Side-chain changes in an antibody Fv modelled against holo-[acyl-carrier-protein] synthase

The target is holo-[acyl-carrier-protein] synthase from Metschnikowia, with the sequence: MSMVKAIGVDMVKILRITRILQSTHRDRFLSKVLHKKELEVLARSNPERVLQFVAGSWAAKEAVFKTLDRKDQLRFQFRDWYRYNIEGKPNISRVDSFSSDQFLLSISHDGDHLITTVLRLE

The starting Fv has the sequence: VH: QVQLQESGAEVMKPGASVKISCKATGYKFIMYEIEWMKQRPGGGLEYIGEIEPLVGLPYYNEKFKGKATFTADTSSNTAYMQLSSLTSEDSAVYYCARDDHGLDYWGQGTTLTVSS VL: DIELTQSPATLSVTPGDSVSLSCRASQSVGSDLHWYQQKSHEPPRLLIKYASTLESGIPSRFSGSGSGTDFTLSINSVETEDFGMYFCGQDKTLPITFGGGTKLEIK

Predicted structure:
């Protein structure tokens, strides 16, 4: 029934995110990358959860970007997308999307790197 | 179609400053760090540092702290490196490169000659 | 800083020979070791990332192996276009560091 429209893969070196979160640029980065719903979740999280969530969200949103048509890539902003879970499975969506496309998300990491895969279904 | 275009060759006097540009096209500029390298004639590659372009966070190799300054302009998709207090030791080719788990795209290089 | 030691410094060969270039790290870099080729008057070109993954557009005669501290770049049946400098580089930790290079030259 649903057709695979695109696949996006991204890998992030966790050190990149760690350096930013430990810098004076932390809050500006979070506000540019995270949706307000994601920021609300992080407000009560410990530092380790914040790091894993931010790294995962960054990589997921880069992977989403790679599934988008050129027009949507030109308008892309990280904070327009949010990552959430349905029954323990990660998902990602854009608020106010005109499209009914679904974006399936998988995340894996080994302490140094985090990889995400996004399948775009229509 | 990813391309990094550096500014042209420079001839400078000792004590001056120079600003080298690196304009990115063909990809989303804010998603990848830009790394800067120095190479003297017949020499190996030296890492100067990097800039994270979304928020402008730099990293400097200790050897180049005080020598190099990085900035990025997201409206023009351009990274900049300024070298200050130039000496003959700064005469080299300077490269910018995109960091995507390895330096997958490099600028063409900017030759800097510092002479009196 | 992680020091990368490349050997040999120069490798003189005849086209058609097969060769191996060595890169040794002063401490483990896992698989975060990449190989670059540089021809005269050109910027470096990424050949192999993550020790063994061939970059798109690179001929299959190139291969990489190793992990941790000892890494090898192999070229099966060297072609005339392969002569030039070869560098290894690590990005496990900052600062990024490069080996001193191996010059592959015609005998």
């Amino acid at each position: 029934m649903s057709m695979v429209k695109a696949i996006g893969v991204d890998m992030v070196k966790i050190l990149r995110i760690t350096r930013i979160l430990q810098s004076t640029h932390r809050d500006r980065f979070l506000s540019k990358v995270l949706h307000k719903k994601e920021l609300e979740v992080l407000a009560r999280s410990n530092p380790e959860r914040v790091l894993q969530f931010v790294a995962g969200s960054w990589a997921a949103k880069e992977a989403v970007f790679k599934t988008l048509d050129r027009k949507d890539q030109l308008r892309f902003q990280f904070r327009d997308w949010y990552r959430y879970n349905i029954e323990g499975k990660p998902n990602i969506s854009r608020v106010d999307s005109f499209s009914s496309d679904q974006f399936l998300l998988s995340i894996s990491h080994d302490g140094d790197h985090l990889i995400t895969t996004v399948l775009r279904l229509e | 179609q990813v391309q990094l275009q550096e500014s042209g060759a420079e001839v400078m006097k000792p004590g001056a400053s120079v600003k080298i540009s690196c304009k990115a096209t063909g990809y989303k500029f804010i998603m990848y760090e830009i790394e800067w390298m120095k190479q003297r004639p017949g020499g190996g590659l030296e890492y100067i540092g990097e800039i994270e372009p979304l928020v402008g966070l730099p990293y400097y190799n200790e050897k180049f702290k005080g020598k190099a300054t990085f900035t990025a302009d997201t409206s023009s998709n351009t990274a900049y490196m300024q070298l200050s207090s130039l000496t003959s030791e700064d005469s080299a080719v300077y490269y910018c490169a995109r960091d995507d788990h390895g330096l997958d795209y490099w600028g063409q290089g900017t030759t800097l000659t510092v002479s009196s | 800083d992680i020091e990368l030691t490349q050997s040999p410094a120069t490798l003189s060969v005849t086209p058609g020979d097969s060769v191996s270039l060595s890169c040794r790290a002063s401490q483990s870099v896992g698989s975060d070791l990449h190989w670059y080729q540089q021809k005269s008057h050109e910027p470096p070109r990424l050949l192999i990332k993550y020790a063994s993954t061939l970059e798109s557009g690179i001929p299959s005669r190139f291969s990489g192996s190793g992990s941790g501290t000892d890494f090898t770049l192999s070229i099966n049946s060297v072609e005339t276009e392969d002569f030039g400098m070869y560098f290894c580089g690590q990005d496990k930790t900052l600062p990024i560091t490069f080996g001193g290079g191996t010059k592959l030259e015609i005998k």

All structures and binding effects described here are computed, not measured.

Round 1 changes Y to W at position H:32, in CDR-H1 (H: and L: mark the binder's heavy and light chains, each numbered sequentially; target residues have no prefix). The modelled interaction gets weaker. The tyrosine lies at the edge of contact with R16 and K66, whereas the tryptophan only grazes R16. The larger ring appears to add bulk without finding more surface to cover, and the starting design remains the current lead.

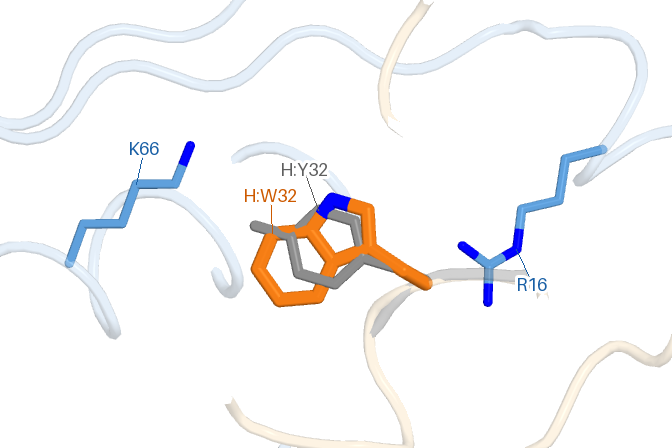
Y to W at position H:32, with the old side chain in gray, the new one in orange and target residues R16 and K66 in blue. These views use one predicted model apiece and draw its polar contacts as dashes; only those that persist from model to model count as bonds in the text.

Round 2 changes L to T at position H:57, in CDR-H2, and is predicted to be deleterious. The leucine rests against R19, I20, S23 and H25, while threonine reaches only I20 and H25. Elsewhere, H:L54 loses its backbone hydrogen bond to K32, and L:Y50 no longer packs against H113. A short, polar side chain probably covers this patch too poorly, and leucine stays.

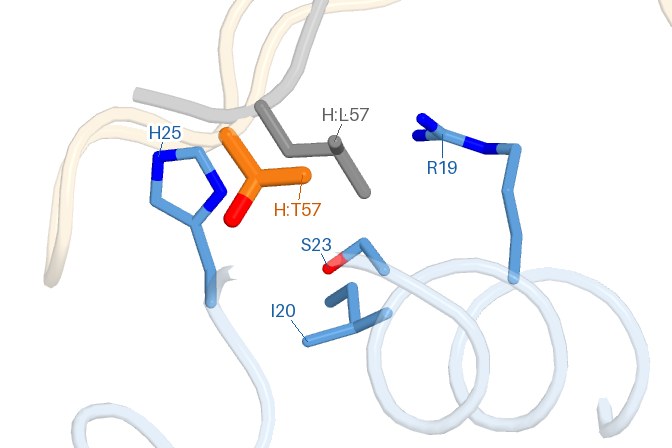
L to T at position H:57, shown with R19, I20, S23 and H25.

In round 3, E becomes Q at position H:33, in CDR-H1, and the modelled interaction strengthens. The glutamate lies against R16 and forms a salt bridge with it; glutamine keeps the packing without the bridge. The contacts alone do not explain the gain. One possibility is that, with H:E52 already paired to R16, a second acid costs more to bury than it returns. This variant becomes the current lead.

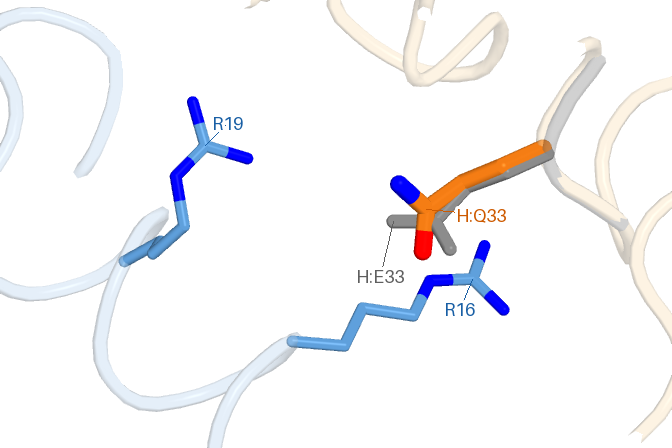
E to Q at position H:33, shown with R16 and R19.

Round 4 changes H to Y at position H:101, in CDR-H3. The predicted effect is deleterious. Histidine contacts M11 and V12 on a target strand and hydrogen-bonds to the M11 backbone. Tyrosine extends the packing to K13 and H113 and trades that bond for others to H113 and the backbone of V12 and K13, while L:D32 also gains a hydrogen bond to H113. The richer network does not account for the result, though the original bond to M11 may matter more. Histidine is retained.

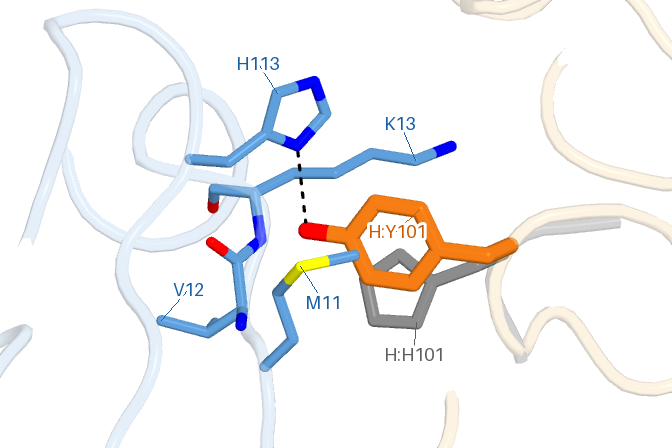
H to Y at position H:101, shown with M11, V12, K13 and H113.

Round 5 combines Y to D at position H:32 with L to F at position L:94, in CDR-L3. Together they weaken the modelled interaction. The aspartate makes no lasting contact with the target, the phenylalanine lies against R19 as the leucine did, and H:H101 loses touch with V12. The cost cannot be assigned to either change alone, and neither is kept.

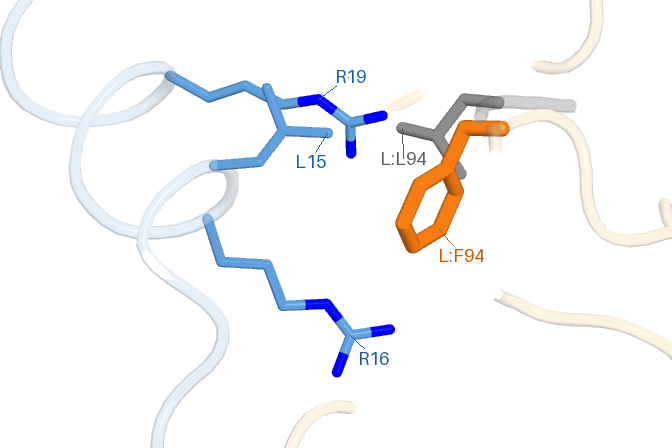
L to F at position L:94, shown with L15, R16 and R19.

Round 6 changes L to M at position H:57 and is predicted to be neutral. In the current lead, leucine covers I20, S23 and H25; methionine keeps I20 and H25 and exchanges S23 for R19. Set beside the threonine result, this suggests that the site needs a nonpolar side chain of sufficient reach but is tolerant of its shape. The current lead is unchanged.

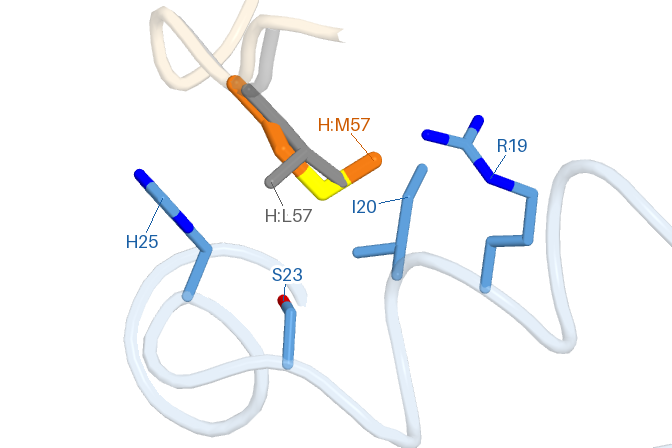
L to M at position H:57, shown with R19, I20, S23 and H25.

In round 7, D becomes A at position L:91, in CDR-L3, and the modelled interaction stays about the same. The salt bridge to K13 disappears, while the backbone hydrogen bond to that residue survives. The charge pair therefore seems to contribute little net benefit, as is common when water competes for both partners. With nothing gained, aspartate stays.

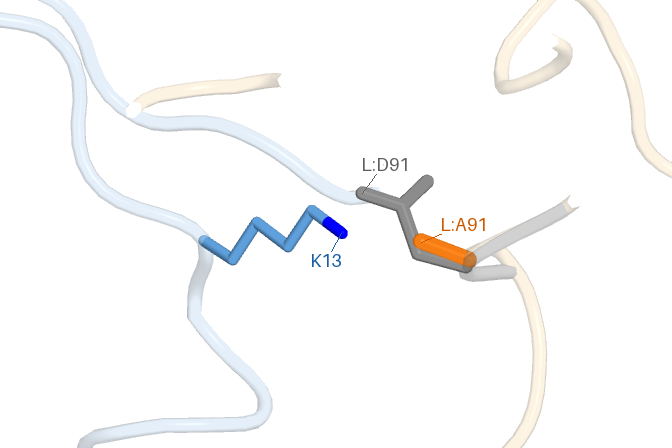
D to A at position L:91, shown with K13.

Round 8 changes Y to D at position H:59, in CDR-H2. Predicted binding gets weaker. Tyrosine lies against R19, and aspartate replaces this packing with a salt bridge. An aromatic ring offers arginine a broad surface, which a small acid apparently cannot make up for, particularly as H:E50 already pairs with R19. The change is dropped.

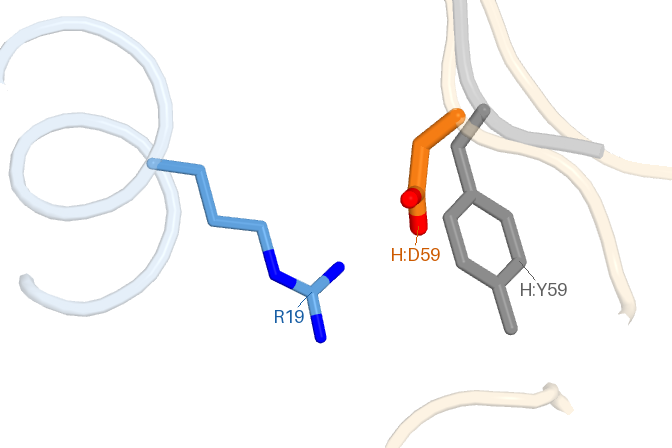
Y to D at position H:59, shown with R19.

Round 9 changes Y to F at the same position, H:59, with a neutral predicted effect. Phenylalanine meets R19 just as tyrosine does, which suggests that the ring is what matters and the hydroxyl is dispensable. The current lead keeps its tyrosine.

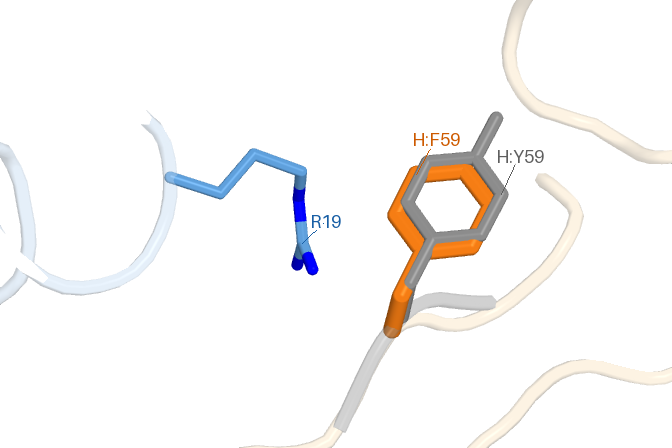
Y to F at position H:59, shown with R19.

Round 10 changes I to L at position H:30, in CDR-H1, and the modelled interaction weakens. Both isomers contact F78, so the contacts offer no clear explanation. Branching close to the backbone may give isoleucine a better fit against the ring or steady the loop. Isoleucine is retained.

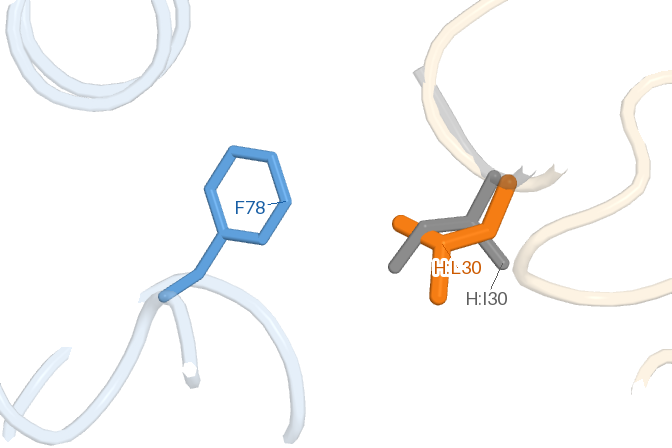
I to L at position H:30, shown with F78.

Round 11 pairs L to N at position H:57 with D to Y at position L:32, in CDR-L1. The combination is predicted to be strongly deleterious. Asparagine keeps I20 and hydrogen-bonds to H25, but gives up the packing against S23 and H25. The tyrosine packs against and hydrogen-bonds to H113, which the aspartate only brushed, and H:H101 again loses V12. A polar residue at H:57 being unfavorable would agree with round 2, but the two changes cannot be separated. Both are discarded.

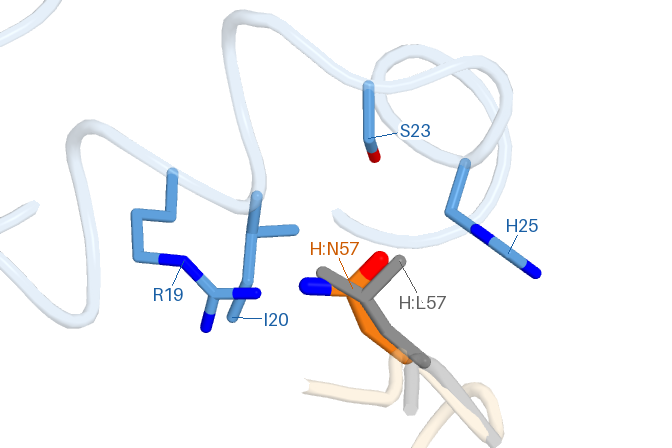
L to N at position H:57, shown with R19, I20, S23 and H25.

In round 12, V becomes L at position H:55, in CDR-H2. The modelled interaction gets much weaker. Valine nestles among H25, R28 and F29 and makes a backbone hydrogen bond to R28. With leucine, the prediction gives no reliable placement, so its contacts cannot be described. The site may be too snug for a longer side chain, and valine stays.

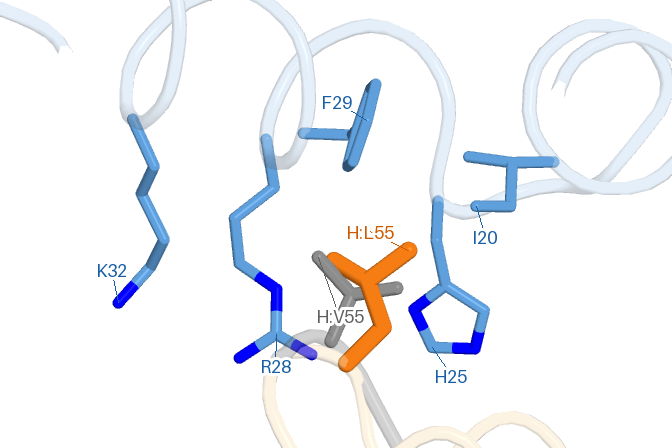
V to L at position H:55, shown with I20, H25, R28, F29 and K32.

Round 13 changes E to Y at position H:50, in CDR-H2, and is predicted to be beneficial. The salt bridge to R19 gives way to a hydrogen bond with the same residue, and L:L94 loses its contact with R19. As in round 3, a neutral residue does better than an acid beside a target arginine, perhaps because it retains a polar partner at a lower cost of shedding water. This variant becomes the current lead.

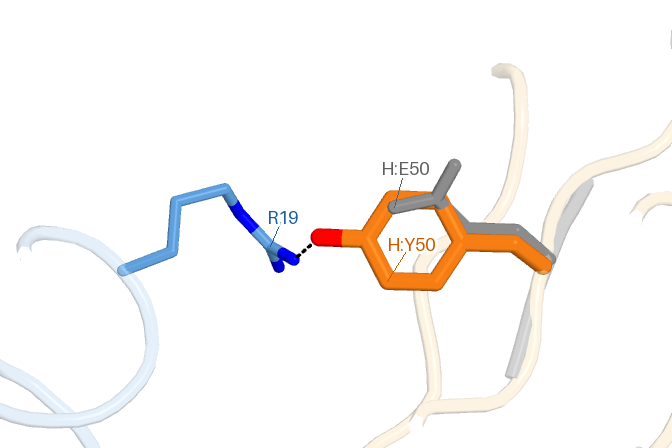
E to Y at position H:50, shown with R19.

Round 14 changes Y to P at position H:59, and the modelled interaction weakens sharply. Unlike tyrosine, which rests against R19, proline holds no steady contact with the target. New packing appears between H:Y50 and R19, L:D91 and K13, and L:L94 and L15, but H:L57 loses I20 and S23. Proline removes the ring and restricts the backbone, which plausibly distorts the neighboring part of CDR-H2. It is not carried forward.

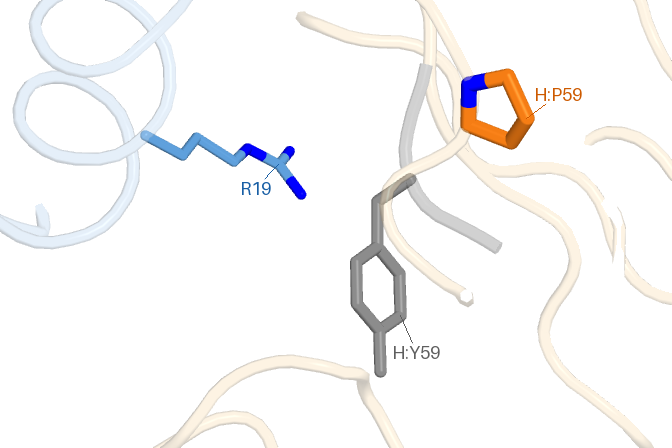
Y to P at position H:59, shown with R19.

Round 15 combines M to F at position H:31, in CDR-H1, with G to D at position H:56, in CDR-H2. The modelled interaction gets stronger. Phenylalanine keeps methionine's backbone hydrogen bond to R16 and its contacts with E62, F65, F76 and F78, a largely aromatic site that may suit a ring. The aspartate remains peripheral, skimming R28 as well as the H25 that glycine approached. Elsewhere, H:Y32 gains a hydrogen bond to E62 and L:L94 returns to R19, while H:Y50 loses its hydrogen bond to R19 and H:Y59 its packing there. Neither change can be credited alone, and both are kept.

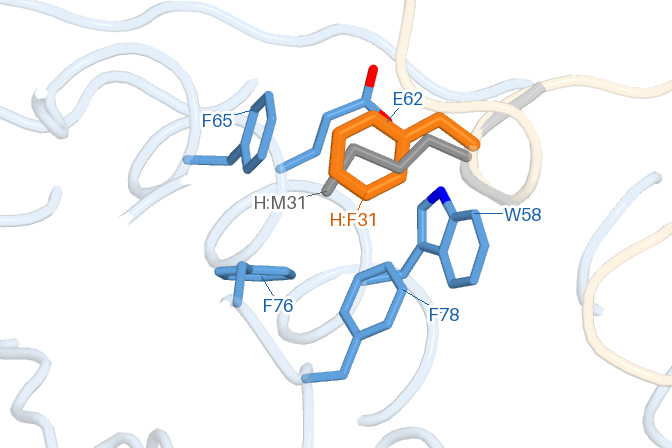
M to F at position H:31, shown with W58, E62, F65, F76 and F78.

The best design overall thus carries H:F31, H:Q33, H:Y50 and H:D56. Its interface is modelled with confidence, and it is predicted to bind much more strongly than the starting Fv.

Its sequence is: VH: QVQLQESGAEVMKPGASVKISCKATGYKFIFYQIEWMKQRPGGGLEYIGYIEPLVDLPYYNEKFKGKATFTADTSSNTAYMQLSSLTSEDSAVYYCARDDHGLDYWGQGTTLTVSS VL: DIELTQSPATLSVTPGDSVSLSCRASQSVGSDLHWYQQKSHEPPRLLIKYASTLESGIPSRFSGSGSGTDFTLSINSVETEDFGMYFCGQDKTLPITFGGGTKLEIK

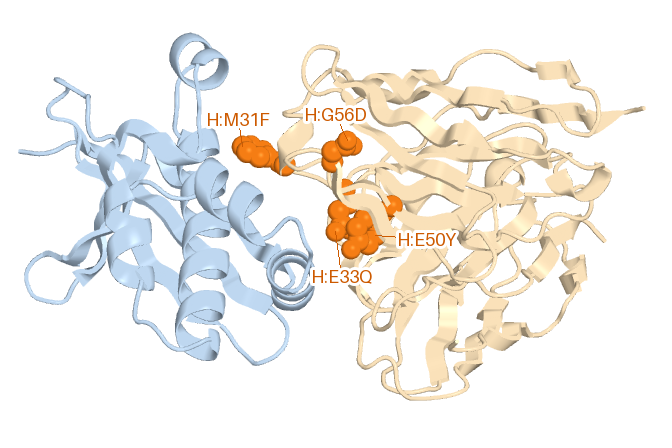
The whole final complex, with the target in pale blue, the binder in pale orange and side chains that differ from the start as orange spheres.

For this target, the predictions favor well-fitted nonpolar side chains in CDR-H1 and CDR-H2. These include isoleucine at H:30 against F78, valine at H:55 among H25, R28 and F29, and leucine or methionine at H:57 over I20 and H25. Phenylalanine at H:31, tested only together with H:D56, occupies the site lined by F65, F76 and F78. H:L54 against F29, K32 and W58 also carries the interface, though it is never varied.

Around R16 and R19, the predictions favor neutral glutamine at H:33, tyrosine at H:50 and an aromatic ring at H:59, with the untested H:E52 supplying a salt bridge to R16. Tyrosine is preferred to tryptophan at H:32, and histidine to tyrosine at H:101 beside M11. The light chain adds contacts from L:Y50 to M11 and H113, L:K92 to D112, and L:D91 to K13, where the acid appears optional.

The predictions disfavor leucine at H:30 or H:55, short polar residues at H:57, and aspartate or proline at H:59. They also caution against placing an acid by every basic target residue, since additional salt bridges and hydrogen bonds do not reliably strengthen the modelled interaction.